Changing a minibinder against a DUF971 domain-containing protein

The target was a DUF971 domain-containing protein from Chloroflexota.

Target sequence: MRVPLSLRGVLLRTYRPVEITADRTVSQLVIRWDDGHVSRYPFSLLRDACPCAECRGGHEKMSSEPDELVFSLPIVDSPAKRMRKLEAVGSYAITIEWEDGHHFGIYNWSYLRALCPCMECRFGQQAA

Starting binder sequence: QQTMEERREQQQMYAFMHFMRLFMKALNGEISIDEFDREMNKLIRHVEREERKYPEEKKAYEEEIRILKEWKKEGLKELREVKAQQ

Structure prediction before any mutation:
């Protein structure tokens, strides 16, 4: 039996964070999810994966999922990749302001869960 | 707690595993050797674009580019040798 594309959308698990912490001493964002999973995002990764139109290369290249190639980029420290401010956007996302002033990305929970860099999420079965 | 070094090592593993996934797909015939080459070039070009955004970190990006080019070269060599034996 094949799963139609529309059923795949229905079968996708939604996840919500129960705790979000920005740890500036090790330059990472930590999210504990409602399924018990813990995601640790280097700030460098979050900036490289910024979902806004400018960072994606135009509105036509915007996507609800991260570009898989971002995981292969070097982890570096620069003002553009240092988190200045973290704010909630409704109950469904966060926005990040970076030290270079960039602030246009809206990271919804589905996007953040798909961006989890742990080996299970990258190379195992889909996160449950 | 993850240190910066541990996070860097994890990133290097992702790059390697991405390469290995492409290589294994080509080895298994799921993608062509030409498609393997194109996908490796796509990754290399992506890193090159990011390098231009962050000139103060050029060394880190150039090292990544060098490694990816080496993996592409060796992967193509191996894939062509295997195909020649079939």
């Amino acid at each position: 039996m094949r799963v139609p594309l529309s059923l795949r959308g229905v079968l996708l698990r939604t996840y919500r964070p129960v705790e979000i912490t920005a740890d500036r001493t090790v330059s990472q964002l930590v999210i504990r999810w409602d399924d018990g999973h813990v995601s640790r995002y280097p700030f460098s990764l979050l900036r490289d994966a910024c979902p806004c139109a400018e960072c994606r290369g135009g509105h036509e290249k915007m996507s609800s999922e991260p570009d898989e190639l971002v995981f292969s980029l070097p982890i570096v420290d620069s003002p553009a990749k240092r988190m200045r401010k973290l704010e909630a956007v409704g109950s469904y996302a966060i926005t990040i302001e970076w030290e270079d002033g960039h602030h246009f990305g809206i990271y919804n929970w589905s996007y953040l869960r798909a961006l989890c860099p742990c080996m299970e999420c990258r190379f195992g079965q889909q996160a449950a | 707690q993850q240190t910066m070094e541990e996070r860097r090592e994890q990133q290097q593993m992702y790059a390697f595993m991405h390469f290995m996934r492409l290589f294994m797909k080509a080895l298994n015939g799921e993608i062509s050797i030409d498609e393997f080459d194109r996908e490796m070039n796509k990754l290399i070009r992506h890193v090159e674009r990011e390098e231009r955004k962050y000139p103060e970190e050029k060394k880190a990006y150039e090292e990544e580019i060098r490694i990816l080019k080496e993996w592409k070269k060796e992967g193509l060599k191996e894939l062509r040798e295997v195909k020649a034996q079939q």

All structures and binding changes here were predicted by computation, and none was confirmed by measurement.

We began with Tyr14→Val + Glu57→Ala in the binder, which gave what was probably a much better binder. Tyr14, in the first helix, had touched target Phe71, Pro117, Met119, Arg122 and Phe123 and hydrogen-bonded to the Pro117 backbone. Valine kept only Phe71, Arg122 and Phe123, so a compact hydrophobic group may suit this aromatic patch. Ala57, in the loop after the second helix, lay against target Val76 as glutamate had, but without the charge. Nearby, binder Glu56 gained a hydrogen bond to target Ser78. The credit could not be divided, and both changes were carried forward in the new parent, the best design so far.

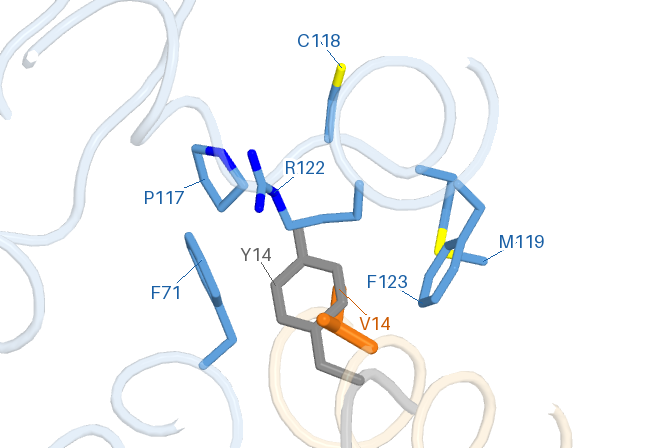
Tyr14→Val beside target Phe71, Pro117, Met119, Arg122 and Phe123, with the old side chain gray, the new one orange and target residues blue. Each close-up shows one of several predicted models, with close polar atoms joined by dashes; the text goes by what most predictions agree on, which may be fewer bonds.

With Arg21→Ile + Tyr54→Ala, the complex was likely far looser than with the parent. In the first helix, isoleucine traded arginine's hydrogen bond to target Gln126 for contact with target Phe123. In the loop, Tyr54 had rested against target Lys81, whereas alanine only grazed target Ser78. An aromatic ring can cover the hydrocarbon stem of a lysine, and losing that cover may have been costly.

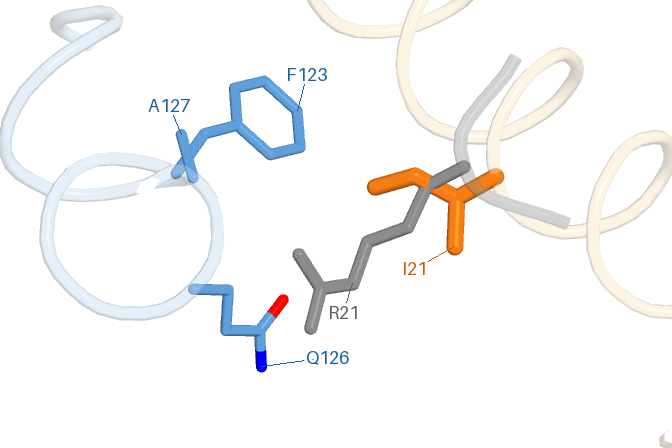
Arg21→Ile near target Phe123, Gln126 and Ala127.

The pair His46→Asn + Glu56→Gln seemed, in the prediction, to hurt binding. His46, in the second helix, had spanned target Leu69 and Leu73. Asparagine gained a hydrogen bond to the Leu69 backbone but let go of Leu73. Gln56, similar in shape to glutamate but uncharged, lost the hydrogen bond to target Ser78. Either loss could have been responsible.

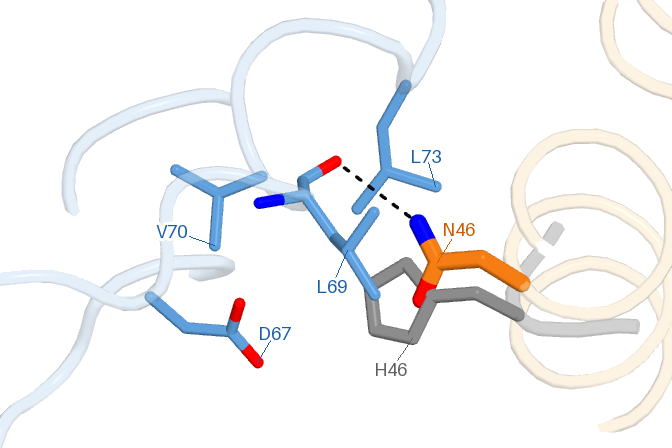
His46→Asn with target Asp67, Leu69, Val70 and Leu73.

For Gln11→Lys + Tyr61→Ala, predicted affinity was severely compromised. The variant could not be placed on the target with confidence, so only the old contacts offered clues. Gln11, in the first helix, had hydrogen-bonded to the backbone of target Leu73 and touched Ile75. Tyr61, in the third helix, had covered target Pro74 and Val76 and hydrogen-bonded to Lys81. Disturbing both holds on the same target loop was plausibly too much.

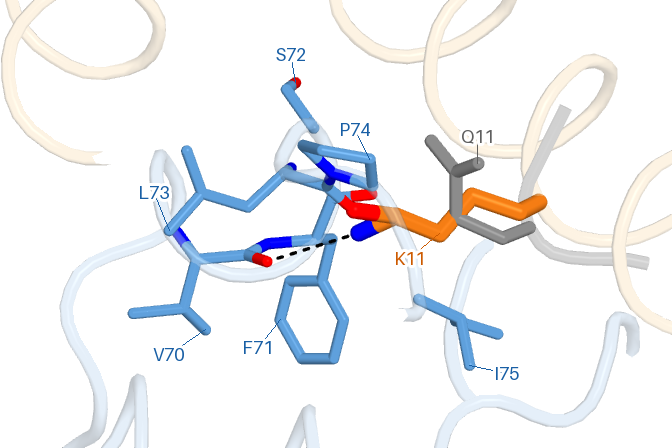
Gln11→Lys beside the target stretch from Val70 to Ile75.

Next came Gln1→Asn + Arg21→Met, probably a neutral change for binding. At the binder's tip, asparagine gave up contact with target Val26 and only skimmed its surroundings. Met21, like isoleucine before it, exchanged the bond to target Gln126 for contact with Phe123. That bond therefore looked dispensable, which pointed to Tyr54→Ala as the likelier source of the earlier large loss.

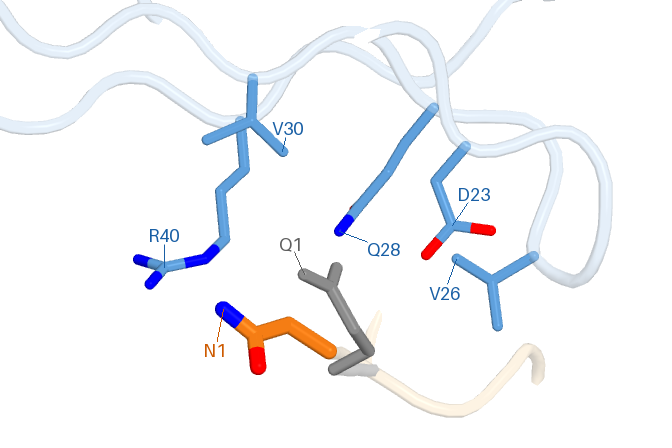
Gln1→Asn near target Asp23, Val26, Gln28, Val30 and Arg40.

The complex bearing Arg21→His + Glu56→Ser was likely looser than the parent's. His21 made no lasting contact with the target, and the short Ser56 lost the hydrogen bond to target Ser78, merely brushing Asp77. Since methionine had been tolerated at position 21, suspicion fell on position 56, although histidine also lacked methionine's replacement contact with target Phe123.

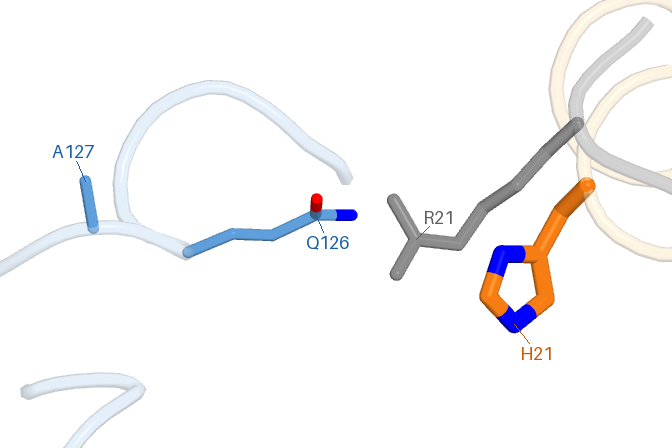
Arg21→His near target Gln126 and Ala127.

Modelling Ala15→Gly + Ala57→Leu suggested that it hurt binding badly. Ala15 had sat against target Ser72; glycine lost that contact and, being flexible, may have weakened the first helix. Leu57 kept target Val76 and reached Ser78, while binder Glu56 lost its hydrogen bond to that serine. The larger side chain may have crowded its neighbor, so added hydrophobic contact was no guarantee of a gain.

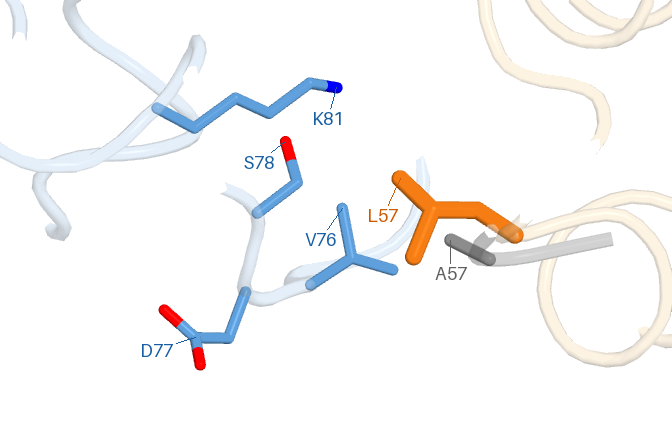
Ala57→Leu with target Val76, Asp77, Ser78 and Lys81.

With Glu50→Asn + Tyr54→Arg, the expected affinity was heavily compromised. Asn50, in the second helix, stayed against target Leu73 and removed a negative charge close to target Asp48, which looked helpful on paper. Arg54 touched target Ala80 and Lys81, but brought a positive charge near both Arg47 and Lys81 of the target. Repulsion was a plausible cause, and once again a large loss accompanied removal of the tyrosine ring.

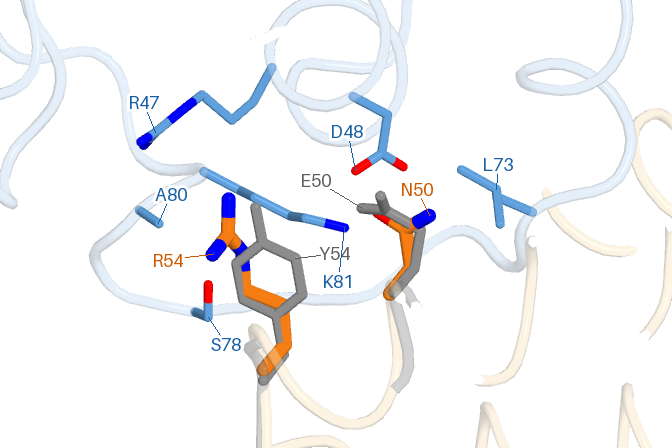
Tyr54→Arg + Glu50→Asn among target Arg47, Asp48, Leu73, Ser78, Ala80 and Lys81.

The variant Gln2→Asn + Gln10→His was probably a better binder. Position 2 stayed at the fringe of target Val26 and Gln28. In the first helix, Gln10 had only grazed target Pro117 and Cys118 in the parent, whereas histidine hydrogen-bonded to the Pro117 backbone and lay against Cys118 and Met119. Its ring offers both a polar nitrogen and a flat face, making it the likelier contributor. Both changes were kept, and this became the parent.

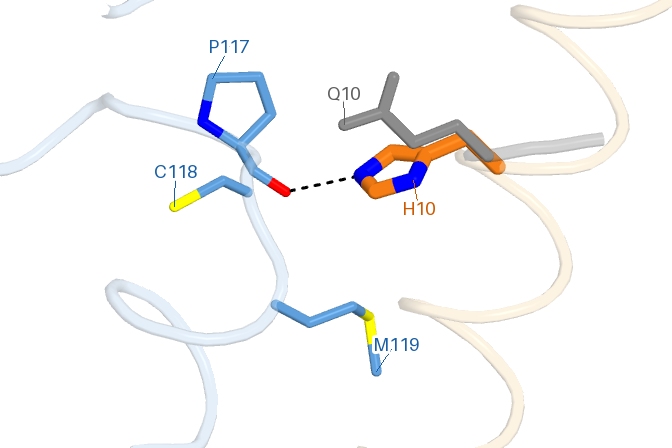
Gln10→His with target Pro117, Cys118 and Met119.

With Ala57→Glu + Ala60→Val, the complex was likely looser than with this new parent. Val60, in the third helix, made fuller contact with target Pro74 and Val76 than alanine had. Glu57 still touched Val76, but put a charge back beside that hydrophobic side chain, which may have been unfavorable. Binder Gln11 also shifted from target Ser72 and Leu73 toward Val70 and Phe71, hinting at a change in how the binder sat.

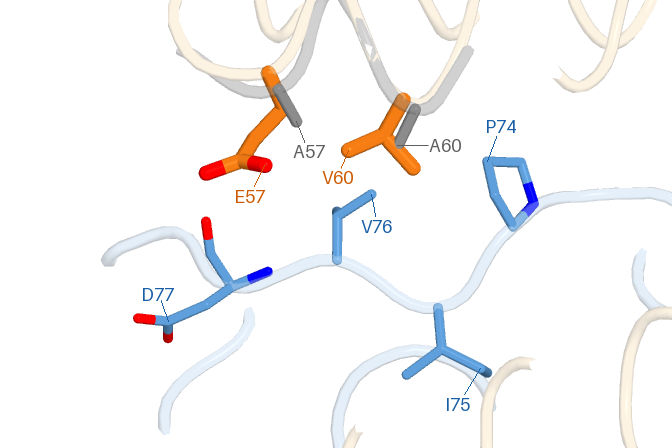
Ala60→Val + Ala57→Glu beside target Pro74, Ile75, Val76 and Asp77.

The prediction for Glu56→Gly + Glu64→Asp was that it hurt binding. Gly56 had no side chain to bond with target Ser78. In the third helix, Glu64 had leaned on target Pro74, and aspartate, one carbon shorter, scarcely reached it. Glutamine, serine and glycine at position 56 had now each lost the serine bond in a variant that fell behind, though always alongside another change.

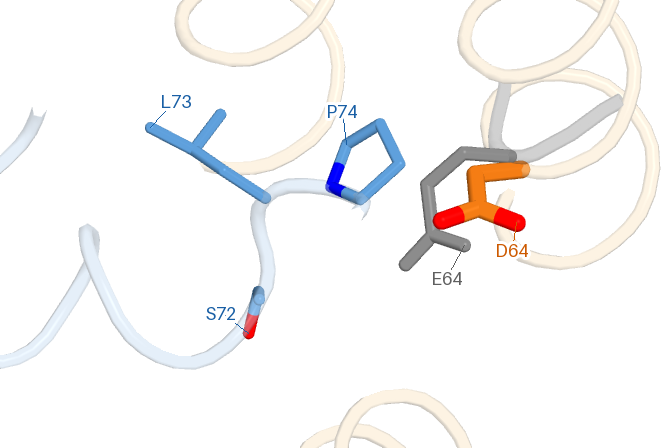
Glu64→Asp near target Ser72, Leu73 and Pro74.

For Pro55→Lys + Ala57→Glu, computed affinity was severely compromised. No reliable bound arrangement emerged, so new contacts could not be read. Pro55 had made no lasting target contact, but its rigidity may have shaped the loop that presents binder Tyr54 and Glu56. Glutamate's return beside target Val76 could have added to the damage.

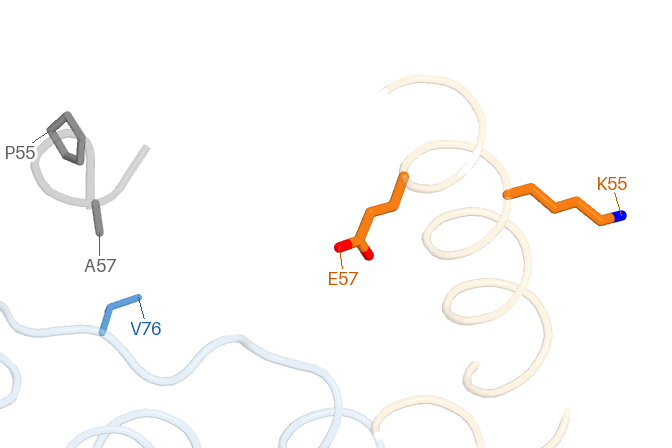
Ala57→Glu + Pro55→Lys near target Val76, with the variant laid onto the parent's pose.

We then had Arg7→Thr + Glu50→Asp, probably neutral for binding. In the first helix, threonine exchanged arginine's hydrogen bond to the target Val26 backbone for one to Gln28, kept target Pro42 and added Ile75. Asp50 lost contact with target Leu73 and remained close to the like charge of Asp48. Either gains offset losses or these contacts mattered little, and the parent was retained.

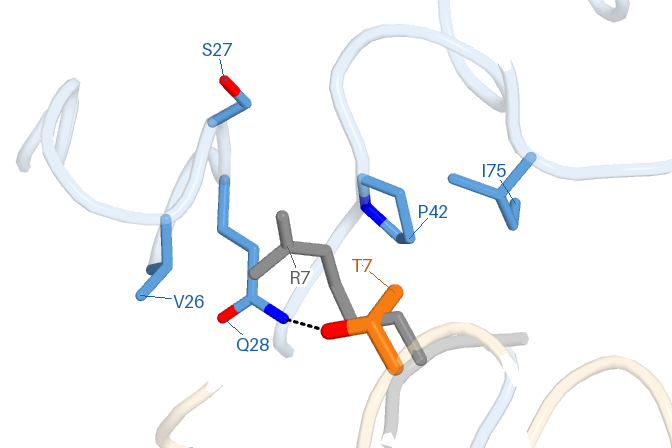
Arg7→Thr with target Val26, Ser27, Gln28, Pro42 and Ile75.

The complex bearing Asn2→Gln + Ala60→Glu was likely no different in strength from the parent's. Gln2 skirted target Val26 and Gln28 just as asparagine had, and Glu60 came to rest on target Val76. Reversing position 2 at no apparent cost supported His10 as the source of the earlier gain. It also suggested that position 60 had room for a larger side chain.

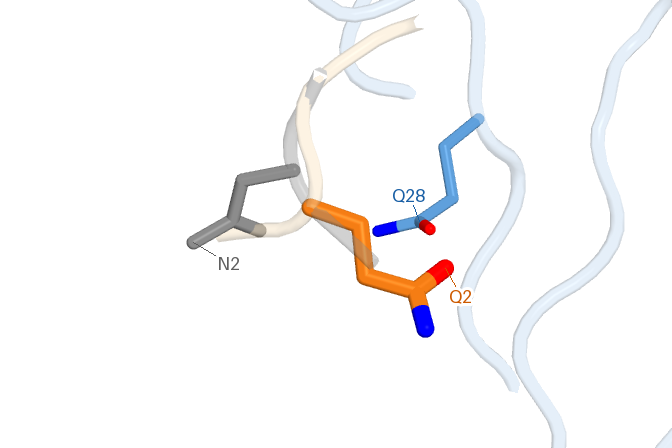
Asn2→Gln near target Gln28.

In the model, Arg8→Asp + Glu50→Gly seemed binding-neutral. Asp8, in the first helix, settled against target Ile75, which arginine had only brushed, while binder Arg7 lost its hold on target Val26 and Pro42. Gly50 shed both the contact with target Leu73 and the like-charge encounter with Asp48. Position 50 thus appeared undemanding, which strengthened the case against Arg54 in the earlier pair.

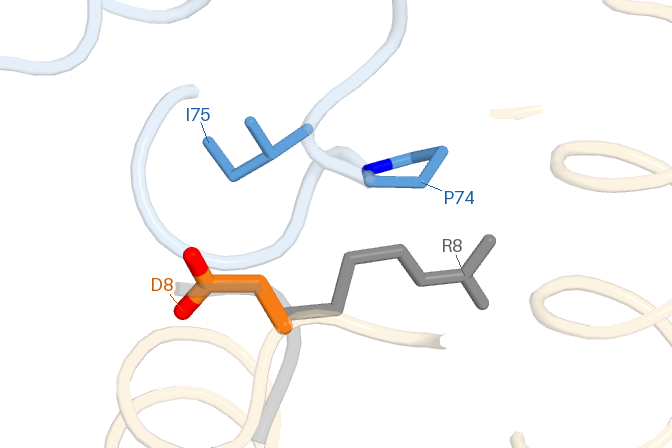
Arg8→Asp beside target Pro74 and Ile75.

With Arg8→Pro + Met17→Arg, predicted affinity was heavily compromised. Pro8 had no lasting target contact, and binder Gln11 lost its hydrogen bond to the target Ser72 backbone. Arg17 touched target Phe123 as methionine had, but brought a charge to a hydrophobic contact. Because aspartate had been tolerated at position 8, losing that arginine was an unlikely explanation. Proline distorting the first helix, or the new charge at position 17, fitted better.

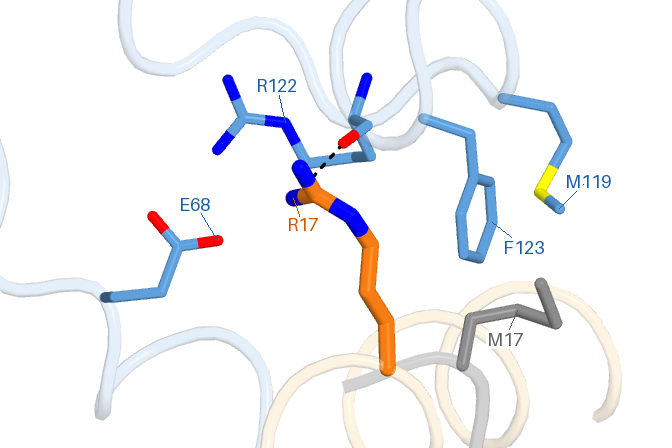
Met17→Arg with target Glu68, Met119, Arg122 and Phe123.

The combination Gln1→Val + Ala60→Asn was probably a neutral change for binding. Valine, like glutamine, hardly engaged target Gln28 and Arg40. Asn60 gained contact with target Val76, while binder Leu43 slipped off target Leu69. With glutamate and asparagine both accepted at position 60, Glu57 looked the likelier liability in the variant that had carried Val60.

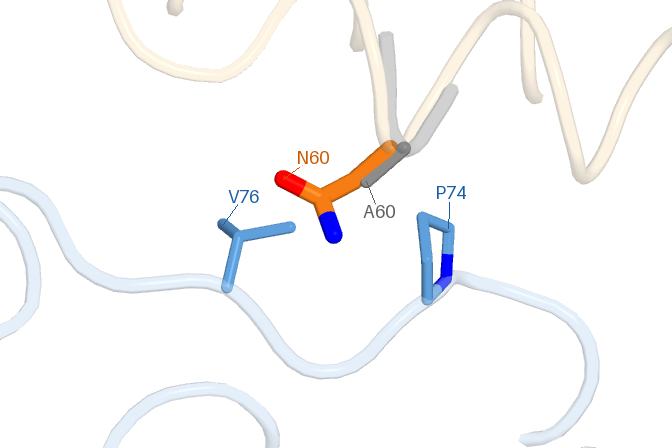
Ala60→Asn near target Pro74 and Val76.

With Val47→Trp + Glu50→Asp, the complex was likely far looser than with the parent. Val47, in the second helix, had touched target Leu73. Tryptophan spread across Ser72, Leu73 and Pro74, and Asp50 formed a salt bridge with target Lys81 while staying near Asp48. However, binder Leu43 lost target Leu69 and Ser72, and binder Val14 lost target Arg122. Since Asp50 had appeared in a neutral variant, the bulky tryptophan probably wedged neighboring contacts apart.

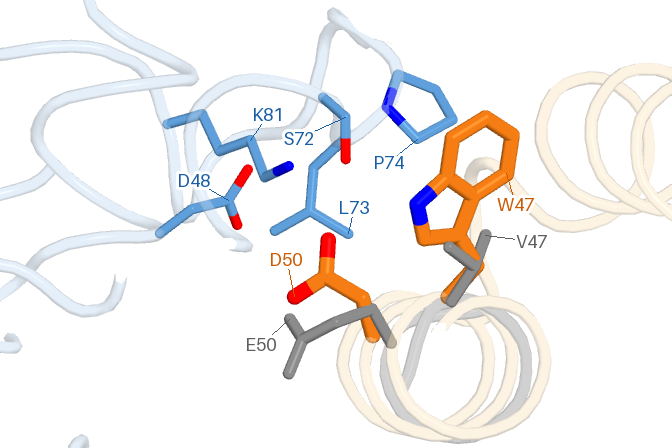
Val47→Trp + Glu50→Asp with target Asp48, Ser72, Leu73, Pro74 and Lys81.

The best design overall carried Gln2→Asn + Gln10→His + Tyr14→Val + Glu57→Ala. It was predicted to bind far better than the start, and its interface was modelled with confidence.

Final binder sequence: QNTMEERREHQQMVAFMHFMRLFMKALNGEISIDEFDREMNKLIRHVEREERKYPEAKKAYEEEIRILKEWKKEGLKELREVKAQQ

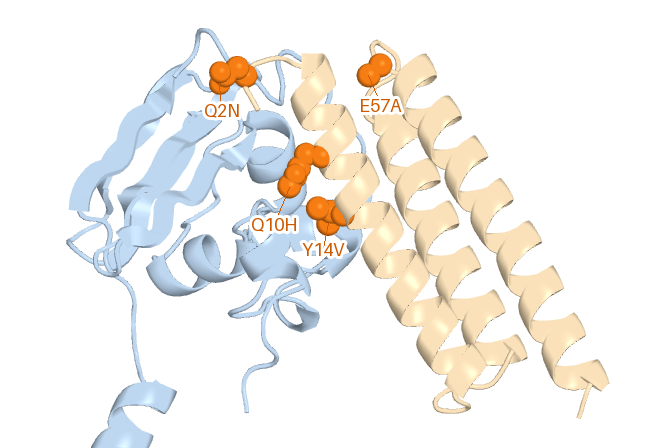
The whole final complex, with the target pale blue, the binder pale orange and side chains that differ from the start as orange spheres.

So what did this target want? With the caution that every change was tested in a pair, the predictions favored a close fit along its stretch from Leu69 to Lys81 and its patch from Pro117 to Phe123. On the binder's first helix, that meant histidine at 10 to bond with the target Pro117 backbone, glutamine at 11 for the backbone of target Ser72 and Leu73, and alanine at 15. Compact Val14 and uncharged Met17 suited target Phe123. On the second helix, Leu43, His46 and a modestly sized Val47 covered target Leu69, Ser72 and Leu73.

In the binder's loop and third helix, the predictions favored tyrosines at 54 and 61 around target Lys81, proline at 55, glutamate at 56 for target Ser78, a small uncharged residue at 57 against target Val76, and enough reach at 64 to meet target Pro74. Binder positions 1, 2, 7, 50 and 60 looked more forgiving, as did 8 and 21 for some replacements. The things to avoid were bulk at 47 or 57, positive charge at 54, charge at 17 or 57, and proline or glycine within the first helix.